Sequential mutations in a nanobody against a cupin domain-containing protein

The target is a cupin domain-containing protein from Trebonia sp., and the sequence used may be one domain of it: MSGRAVLCDGEGIQSGLSRFTEVTGPVQWTLPGRETFLVLEGAARIEIDDGQVLELTAGDIASLPAGARTTWYLTTPFKEFWVIASAA

The starting binder is a nanobody, numbered here sequentially from its first residue: QVQLQESGGGSVQAGGSLTLSCAASGYLDSNYFMGWFRQAPGKENEGVAAINSGGNLITYADSVKGRFTISRDNAKDTVYLRMNSLKPEDTAIYYCASGRRPFSFDGRWDYWGQGTQVTVSS

This is the structural model for those sequences.
């Protein structure tokens, strides 16, 4: 699966596949750009600094804005396809 | 400028254990991952394990899952790879690397160490 990750790193856009096999406690993640992602395996509860909460499982798509401060509670193995677009 | 320095490589018999260390100097922000790659003679570089700056989000290559453990000391800028149940096919130069984005081993990794040799004899 990791061998299919193709980085598009032009015009401020990157994309790829990530798979995480272990997690302990929540993960802090500040978005470097707008991230749109598809959950392929596992689950995520995402708390966003504006008070929103997302509950996502395999098959779900979400988009989070640049600069958002987020806390992720992952069910591993967690796999996602993601695209990050930087504002500048 | 970030510098990465590996240590802990050496020779062991099959079934043995080794622990590699990677010390980072310079500034790495909170969005970075550190990880281990390896390259056996005549083979492509492959990812082994990676861990986030907080030390709590980890990935392993399938070939090492259950045998290798990545960890970090949050009081130090040091990441460890504990390698158990070593096999001859684990023989390779092991490289420490750092990258700022959450992507697969095939993504961009900005900083690389010089490598440390691990040799597993049958």
């Amino acid at each position: 699966m990791s061998g299919r990750a193709v980085l598009c790193d032009g015009e401020g856009i990157q994309s790829g596949l990530s798979r995480f096999t272990e997690v302990t406690g929540p993960v802090q993640w500040t978005l470097p750009g707008r991230e749109t992602f598809l959950v392929l395996e596992g689950a995520a509860r995402i708390e966003i600094d504006d008070g929103q909460v997302l509950e996502l499982t395999a098959g779900d798509i979400a988009s989070l804005p640049a600069g958002a401060r987020t806390t992720w509670y992952l069910t591993t193995p967690f796999k996602e396809f993601w695209v990050i677009a930087s504002a500048a | 400028q970030v510098q990465l320095q590996e240590s802990g490589g050496g020779s062991v018999q099959a079934g043995g254990s080794l622990t590699l260390s990677c010390a980072a100097s310079g500034y790495l922000d909170s969005n970075y991952f550190m990880g281990w790659f390896r390259q056996a003679p005549g083979k492509e570089n492959e990812g082994v394990a990676a861990i986030n700056s907080g030390g709590n989000l980890i990935t392993y290559a399938d070939s090492v899952k259950g045998r290798f453990t990545i960890s970090r000391d949050n009081a130090k800028d040091t990441v460890y790879l504990r390698m158990n149940s070593l096999k001859p096919e684990d023989t390779a130069i092991y490289y420490c690397a750092s990258g700022r984005r959450p992507f697969s081993f095939d993504g961009r990794w900005d900083y690389w160490g010089q490598g440390t040799q691990v040799t597993v004899s049958s």

Every structure and every binding outcome described below comes from computation; none has been measured in a laboratory.

The first round tests G54A in the binder's second CDR loop. Gly54 has no steady contact with the target in the starting design, so the mutation adds a single methyl group at a position that does not itself hold the interface. The variant is predicted to bind more tightly than the start, and G54A is carried forward into the baseline. Ala54 makes no steady target contact either, so the contacts do not explain the gain. One possibility is that alanine, which is less flexible than glycine, helps the loop hold its shape.

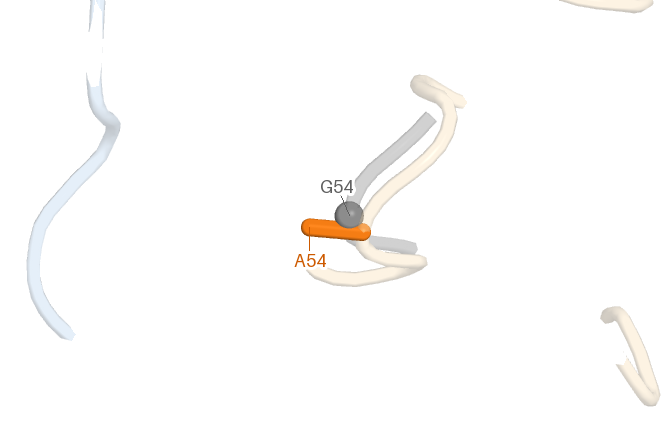
Close-up of G54A, with the old side chain in gray and the new one in orange; target residues would be blue, but none is close enough to be drawn. Here and below, any dashes link polar atoms that lie close in one sampled model; some don't hold up in repeat predictions, and the text doesn't count them.

The next round turns to Ile58, also in the second CDR loop, with the mutation I58H. Ile58 hydrogen-bonds through its own backbone to the target's Thr21 and Glu22, while its side chain has no listed contact with the target. By the model, I58H is much less likely to bind, and the baseline stays as it was. The backbone hydrogen bonds survive, and His58 even gains packing against Glu22; elsewhere, the binder's Arg101 picks up a salt bridge with the target's Glu35. The added contacts evidently do not compensate. A likely reason is that a greasy side chain has been exchanged for a polar one at a position that prefers the former.

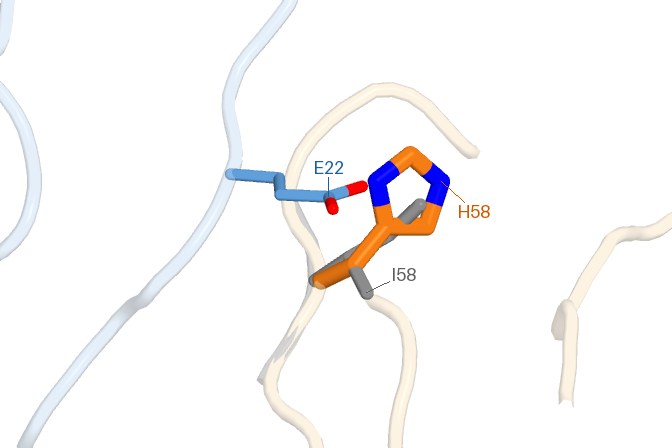
Close-up of I58H with the target's Glu22 drawn.

The same position is then changed to proline, I58P. At stake are the backbone hydrogen bonds from Ile58 to the target's Thr21 and Glu22. This mutation is computed to be strongly unfavorable, and it is not kept. The model finds no placement of the variant that it trusts, so there are no new contacts to read. Proline has no backbone N–H to offer and restricts the chain's shape, which probably suits poorly a residue whose role at the interface runs through its backbone.

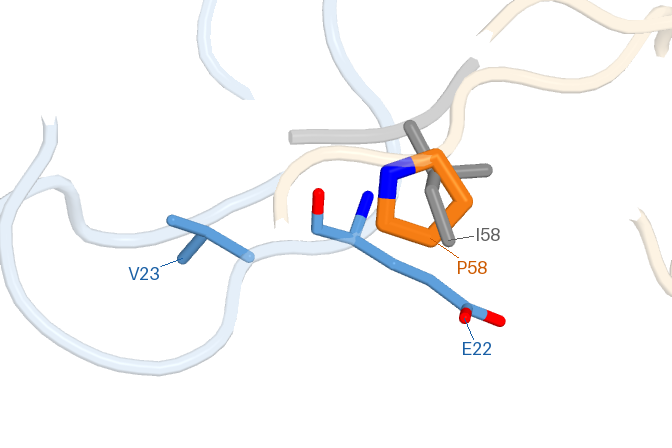
Close-up of I58P, the variant laid onto the earlier design's pose, with the target's Glu22 and Val23 drawn.

One residue further along, T59R replaces a small polar side chain with a long, positively charged one. In the baseline, the side chain of Thr59 hydrogen-bonds to the backbone of the target's Arg19. The mutation is predicted to impair binding severely, and Thr59 is retained. Again the model cannot settle the complex with confidence. Bringing a second positive charge close to Arg19, along with much more bulk, is a plausible cause.

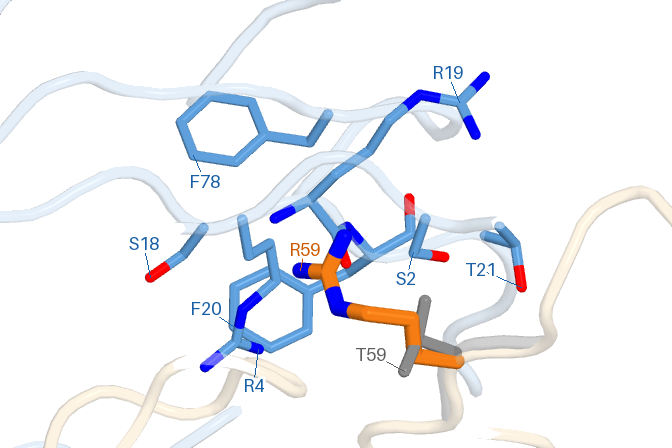
Close-up of T59R, the variant laid onto the earlier design's pose, with target residues including Arg4, Arg19, Phe20 and Thr21 drawn.

Leu57, in the same loop, packs against the target's Phe20, Val23 and Val27, a wholly hydrophobic patch. L57W keeps the hydrophobic character but makes the side chain far larger and aromatic. The variant is predicted to bind much more weakly than the baseline, which therefore does not change. No reliable arrangement emerges from the modelling. Since tryptophan is hydrophobic too, size is the likelier problem: the space that holds leucine may not admit a double ring.

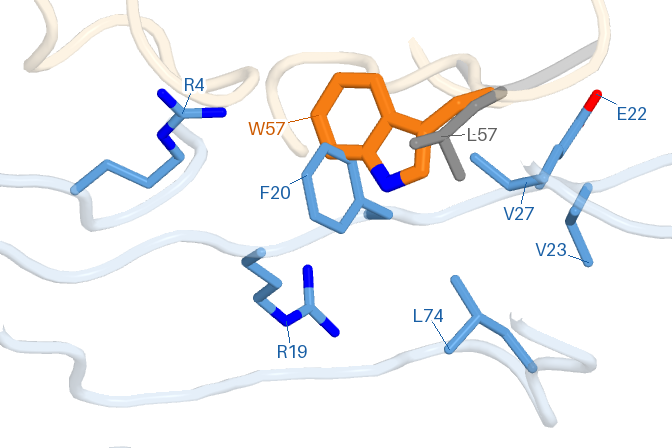
Close-up of L57W, the variant laid onto the earlier design's pose, with target residues including Phe20, Val23 and Val27 drawn.

Attention moves to the third CDR loop with R101Y. Arg101 packs on the target's Trp29, and its side chain hydrogen-bonds to the backbone of Gln28. The exchange gives up a positive charge and gains an aromatic ring. It is predicted to improve binding, and R101Y joins G54A in the baseline. Tyr101 leaves the old partners and packs instead on the target's Gln14, Pro32, Trp82 and Ile84. An aromatic side chain probably suits this largely hydrophobic group better than a charged one does.

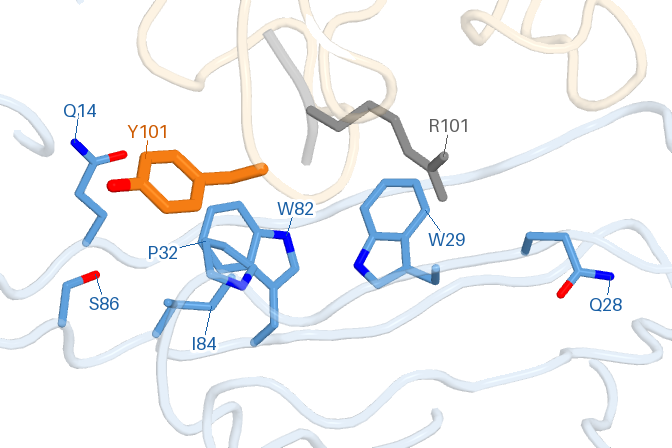
Close-up of R101Y with target residues including Gln14, Trp29, Pro32, Trp82 and Ile84 drawn.

The neighboring Pro102 packs on the target's Trp29, Trp82 and Ile84, and P102W puts a much larger aromatic residue in its place. By the model, this variant is far less likely to bind, and Pro102 stays. The predicted complex loses its confident pose, leaving no dependable contacts to compare. Tryptophan could in principle stack on the same residues, so the trouble is more likely its bulk in a spot occupied by a compact side chain.

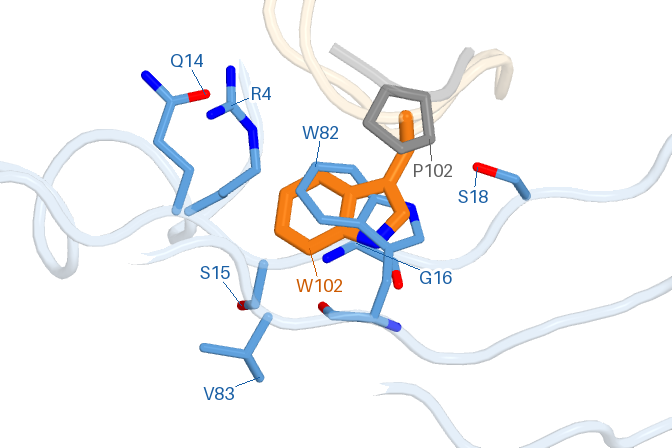
Close-up of P102W, the variant laid onto the earlier design's pose, with target residues including Gln14, Ser18 and Trp82 drawn.

Further along the third CDR loop, G107D introduces a negative charge where Gly107 has no steady contact with the target. The mutation is computed to be favorable, and it is carried forward with G54A and R101Y. Asp107 does not make a steady contact either; the differences appear in its neighbors. The binder's Phe103 gives up packing on the target's Phe20 and a backbone hydrogen bond to Ser18, and packs on Trp82 instead. Ser104 now packs on Ser18, and its side chain hydrogen-bonds to the backbone of Arg19. Pro102 no longer packs on Ile84. The benefit may therefore come indirectly, through a resettled loop, though the contacts alone do not prove it.

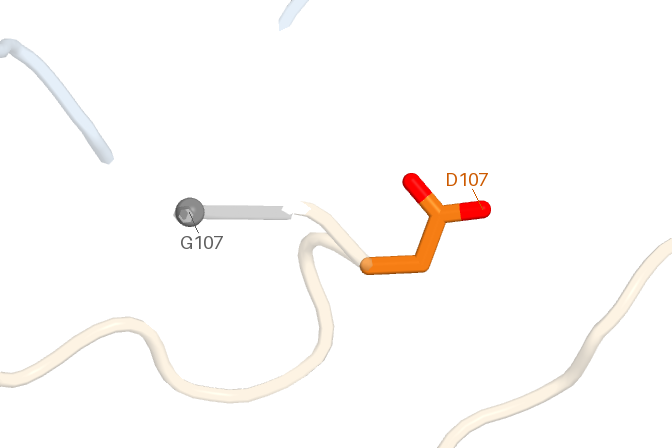
Close-up of G107D, the old binder laid onto the new pose; no target residue is close enough to be drawn.

Next door, Arg108 does several jobs: it packs on the target's Leu7, forms a salt bridge with Asp9, and hydrogen-bonds through its side chain to the backbone of Ser15. R108Y swaps this charged side chain for a neutral aromatic one. Binding is predicted to be much weaker, so the baseline keeps its arginine. The model offers no confident pose for the variant. Tyrosine has no positive charge with which to answer Asp9, and the loss of that salt bridge is the simplest explanation.

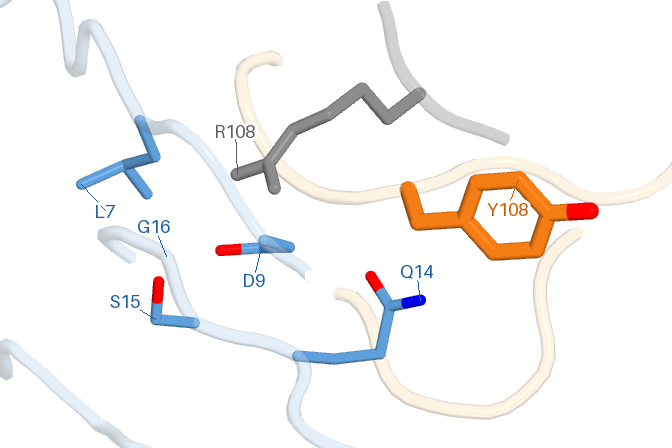
Close-up of R108Y, the variant laid onto the earlier design's pose, with target residues including Leu7, Asp9 and Ser15 drawn.

Position 101 comes up again with Y101F, which removes only the hydroxyl group of the tyrosine now in the baseline. Tyr101 packs there on the target's Gln14, Trp82 and Ile84. The variant is predicted to bind more weakly, and Tyr101 remains. Phe101 keeps all three of those contacts and adds Pro32, so packing does not account for the loss. What does disappear is the hydrogen bond from the side chain of Ser104 to the backbone of the target's Arg19. The polar hydroxyl seems to matter, but the contacts do not show how.

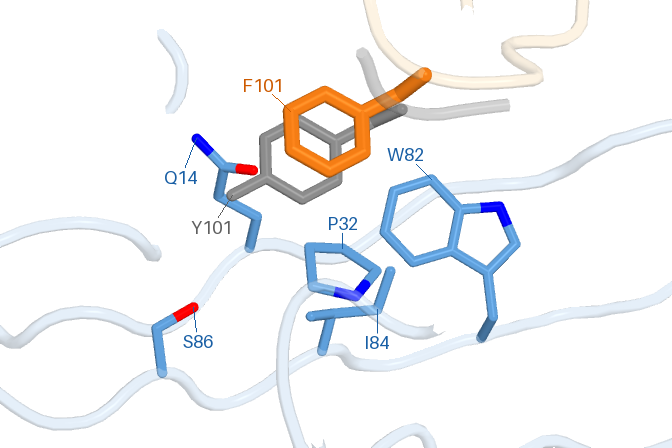
Close-up of Y101F with target residues including Gln14, Pro32, Trp82 and Ile84 drawn.

In the first CDR loop, Asn31 packs on the target's Trp29, and its side chain hydrogen-bonds to the backbone of Thr30. N31H substitutes a larger, ring-shaped side chain that is still polar. This is computed to be highly unfavorable, and the mutation is dropped. His31 retains both contacts and also packs on Pro32, yet the whole pose shifts. Tyr101 leaves Gln14 for Trp29, while Pro102 loses its packing on Trp29 and its backbone hydrogen bond to Ser18. The extra size of histidine may be what disturbs the fit.

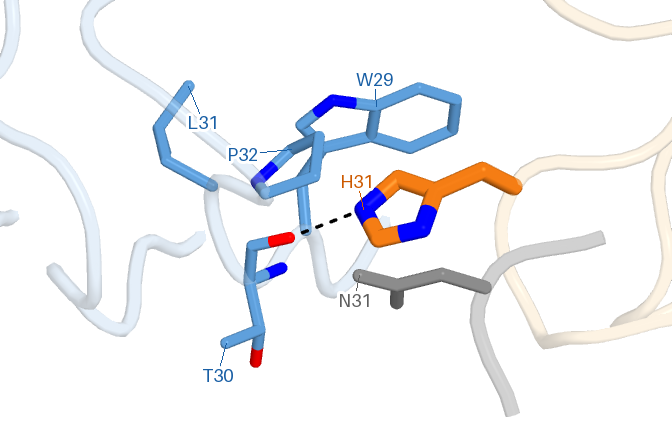
Close-up of N31H with the target's Trp29, Thr30, Leu31 and Pro32 drawn.

Y101V asks whether a smaller, non-aromatic hydrophobic residue can replace Tyr101 and its packing on the target's Gln14, Trp82 and Ile84. The model predicts weaker binding, and the baseline is unchanged. Val101 still packs on Trp82 and Ile84 but no longer reaches Gln14. The smaller side chain, which lacks both ring and hydroxyl, probably covers too little of this surface.

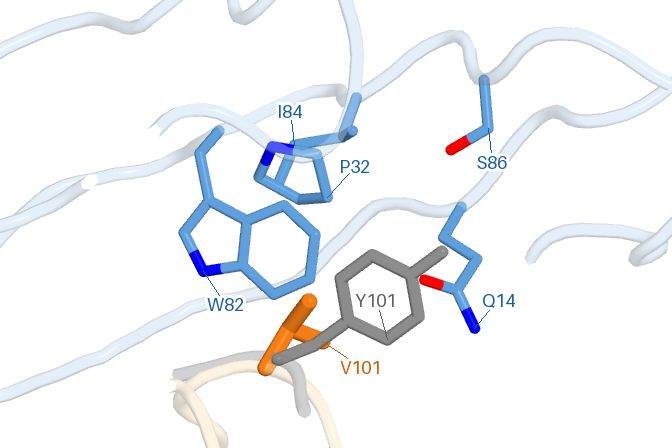
Close-up of Y101V with target residues including Gln14, Pro32, Trp82 and Ile84 drawn.

Asn56, in the second CDR loop, is densely engaged. Its backbone pairs with that of the target's Thr24, its side chain hydrogen-bonds to the backbone of Thr24 and Pro26, and it packs on Thr24 as well. N56K replaces it with a longer, positively charged residue. The variant is predicted to bind far more weakly, so Asn56 is kept. No trustworthy pose results. Lysine's length and charge are probably a poor match for the place where the compact amide of asparagine makes its hydrogen bonds.

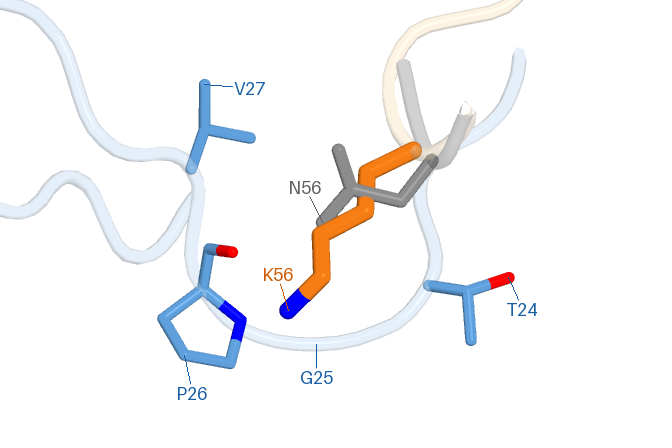
Close-up of N56K, the variant laid onto the earlier design's pose, with the target's Thr24, Gly25, Pro26 and Val27 drawn.

With Y101G, the side chain that packs on the target's Gln14, Trp82 and Ile84 is taken away altogether. The mutation is predicted to impair binding badly, and Tyr101 stays in place. Gly101 has only a faint contact with Trp29, and the pose shifts. Phe103 regains a backbone hydrogen bond to Ser18 but no longer packs on Trp82; Pro102 loses its own backbone hydrogen bond to Ser18, and Ser104 its packing there. With no side chain to fill the space, and a more flexible backbone, the loop probably loses an anchor.

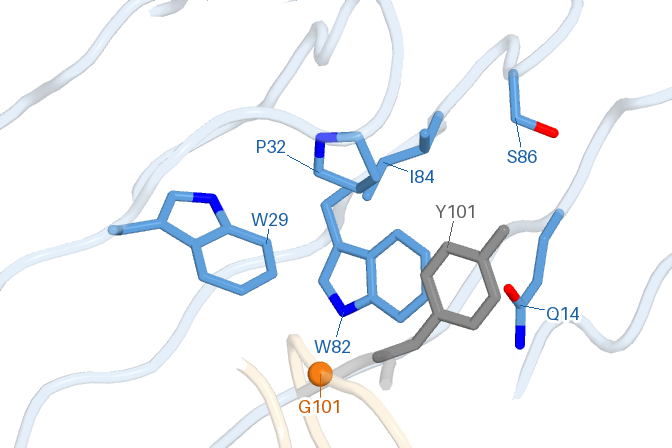
Close-up of Y101G with target residues including Gln14, Trp29, Trp82 and Ile84 drawn.

Leu57 is tested once more, this time with L57K, which sets a positive charge against the hydrophobic patch of Phe20, Val23 and Val27 on the target. By the model, the variant is much less likely to bind, and leucine is retained. The complex is not placed with confidence. A charged group is costly to bury among greasy side chains, which is the likely reason here.

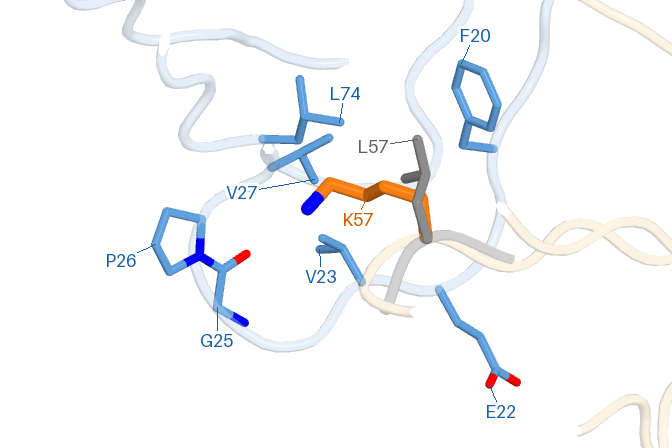
Close-up of L57K, the variant laid onto the earlier design's pose, with target residues including Phe20, Val23 and Val27 drawn.

N31S returns to the first CDR loop, where Asn31 packs on the target's Trp29 and holds the backbone of Thr30 through a side-chain hydrogen bond. Serine is polar as well, but shorter. Binding is predicted to weaken greatly, and Asn31 remains in the baseline. Ser31 still packs on Trp29, but the hydrogen bond to Thr30 is gone. The shorter side chain probably cannot maintain both interactions.

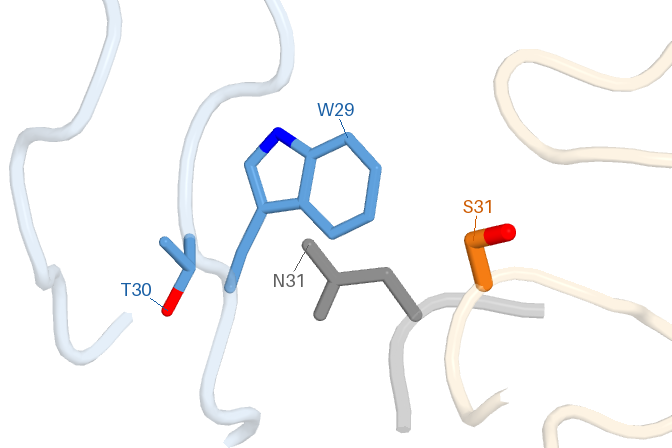
Close-up of N31S with the target's Trp29 and Thr30 drawn.

D106N, in the third CDR loop, changes an acid into its neutral amide, nearly the same in size. Asp106 has no steady contact with the target. Even so, the mutation is computed to be strongly unfavorable and is not adopted. Asn106 only grazes the target's Arg4, Ala5 and Leu7. Meanwhile, the side chains of Ser104 and Arg108 lose their hydrogen bonds to the backbones of Arg19 and Ser15, and Phe103 gains a backbone hydrogen bond to Ser18. Because size hardly changes, the lost negative charge is the likeliest cause, perhaps acting through the shape of the loop.

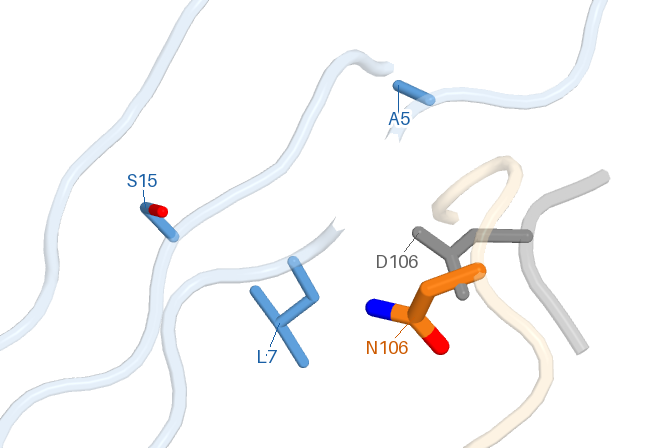
Close-up of D106N with the target's Ala5, Leu7 and Ser15 drawn.

The best design overall carries G54A, R101Y and G107D, and is predicted to bind far more tightly than the start, with a confidently modelled interface: QVQLQESGGGSVQAGGSLTLSCAASGYLDSNYFMGWFRQAPGKENEGVAAINSAGNLITYADSVKGRFTISRDNAKDTVYLRMNSLKPEDTAIYYCASGRYPFSFDDRWDYWGQGTQVTVSS

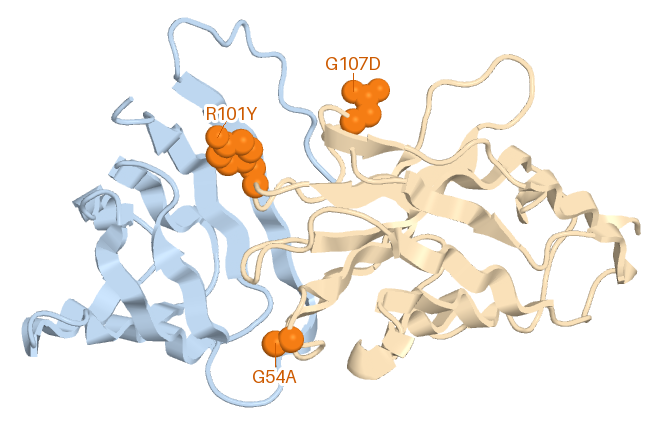
The whole final complex, with the target in pale blue, the binder in pale orange, and the side chains that differ from the start as orange spheres.

Taken together, the predictions favor a binder that holds this target with two loops of different character, assisted by one polar residue in the first CDR. In the second CDR, position 57 calls for a medium-sized hydrophobic side chain against Phe20, Val23 and Val27; both a bulky ring and a positive charge fare badly there. Position 58 favors isoleucine over histidine or proline, and its backbone hydrogen bonds, though important, are not sufficient, since histidine keeps them. Positions 56 and 59 favor their compact polar residues, Asn and Thr, over long, positively charged ones.

In the third CDR, position 101 wants tyrosine: the ring covers Gln14, Trp82 and Ile84, and losing even the hydroxyl carries a predicted cost. Position 102 favors proline over tryptophan, and position 108 favors arginine, which can answer Asp9, over tyrosine. Negative charge at 106 and 107 is predicted to help although neither residue steadily touches the target, so positions outside the contact surface deserve attention too. The small gain in bulk at 54 belongs in the same category, its cause unresolved. In the first CDR, asparagine at 31 is favored over both a larger and a smaller polar residue. What the predictions advise against is oversized side chains in snug places, positive charge near Arg19 or the hydrophobic patch, and the assumption that keeping a contact keeps the binding.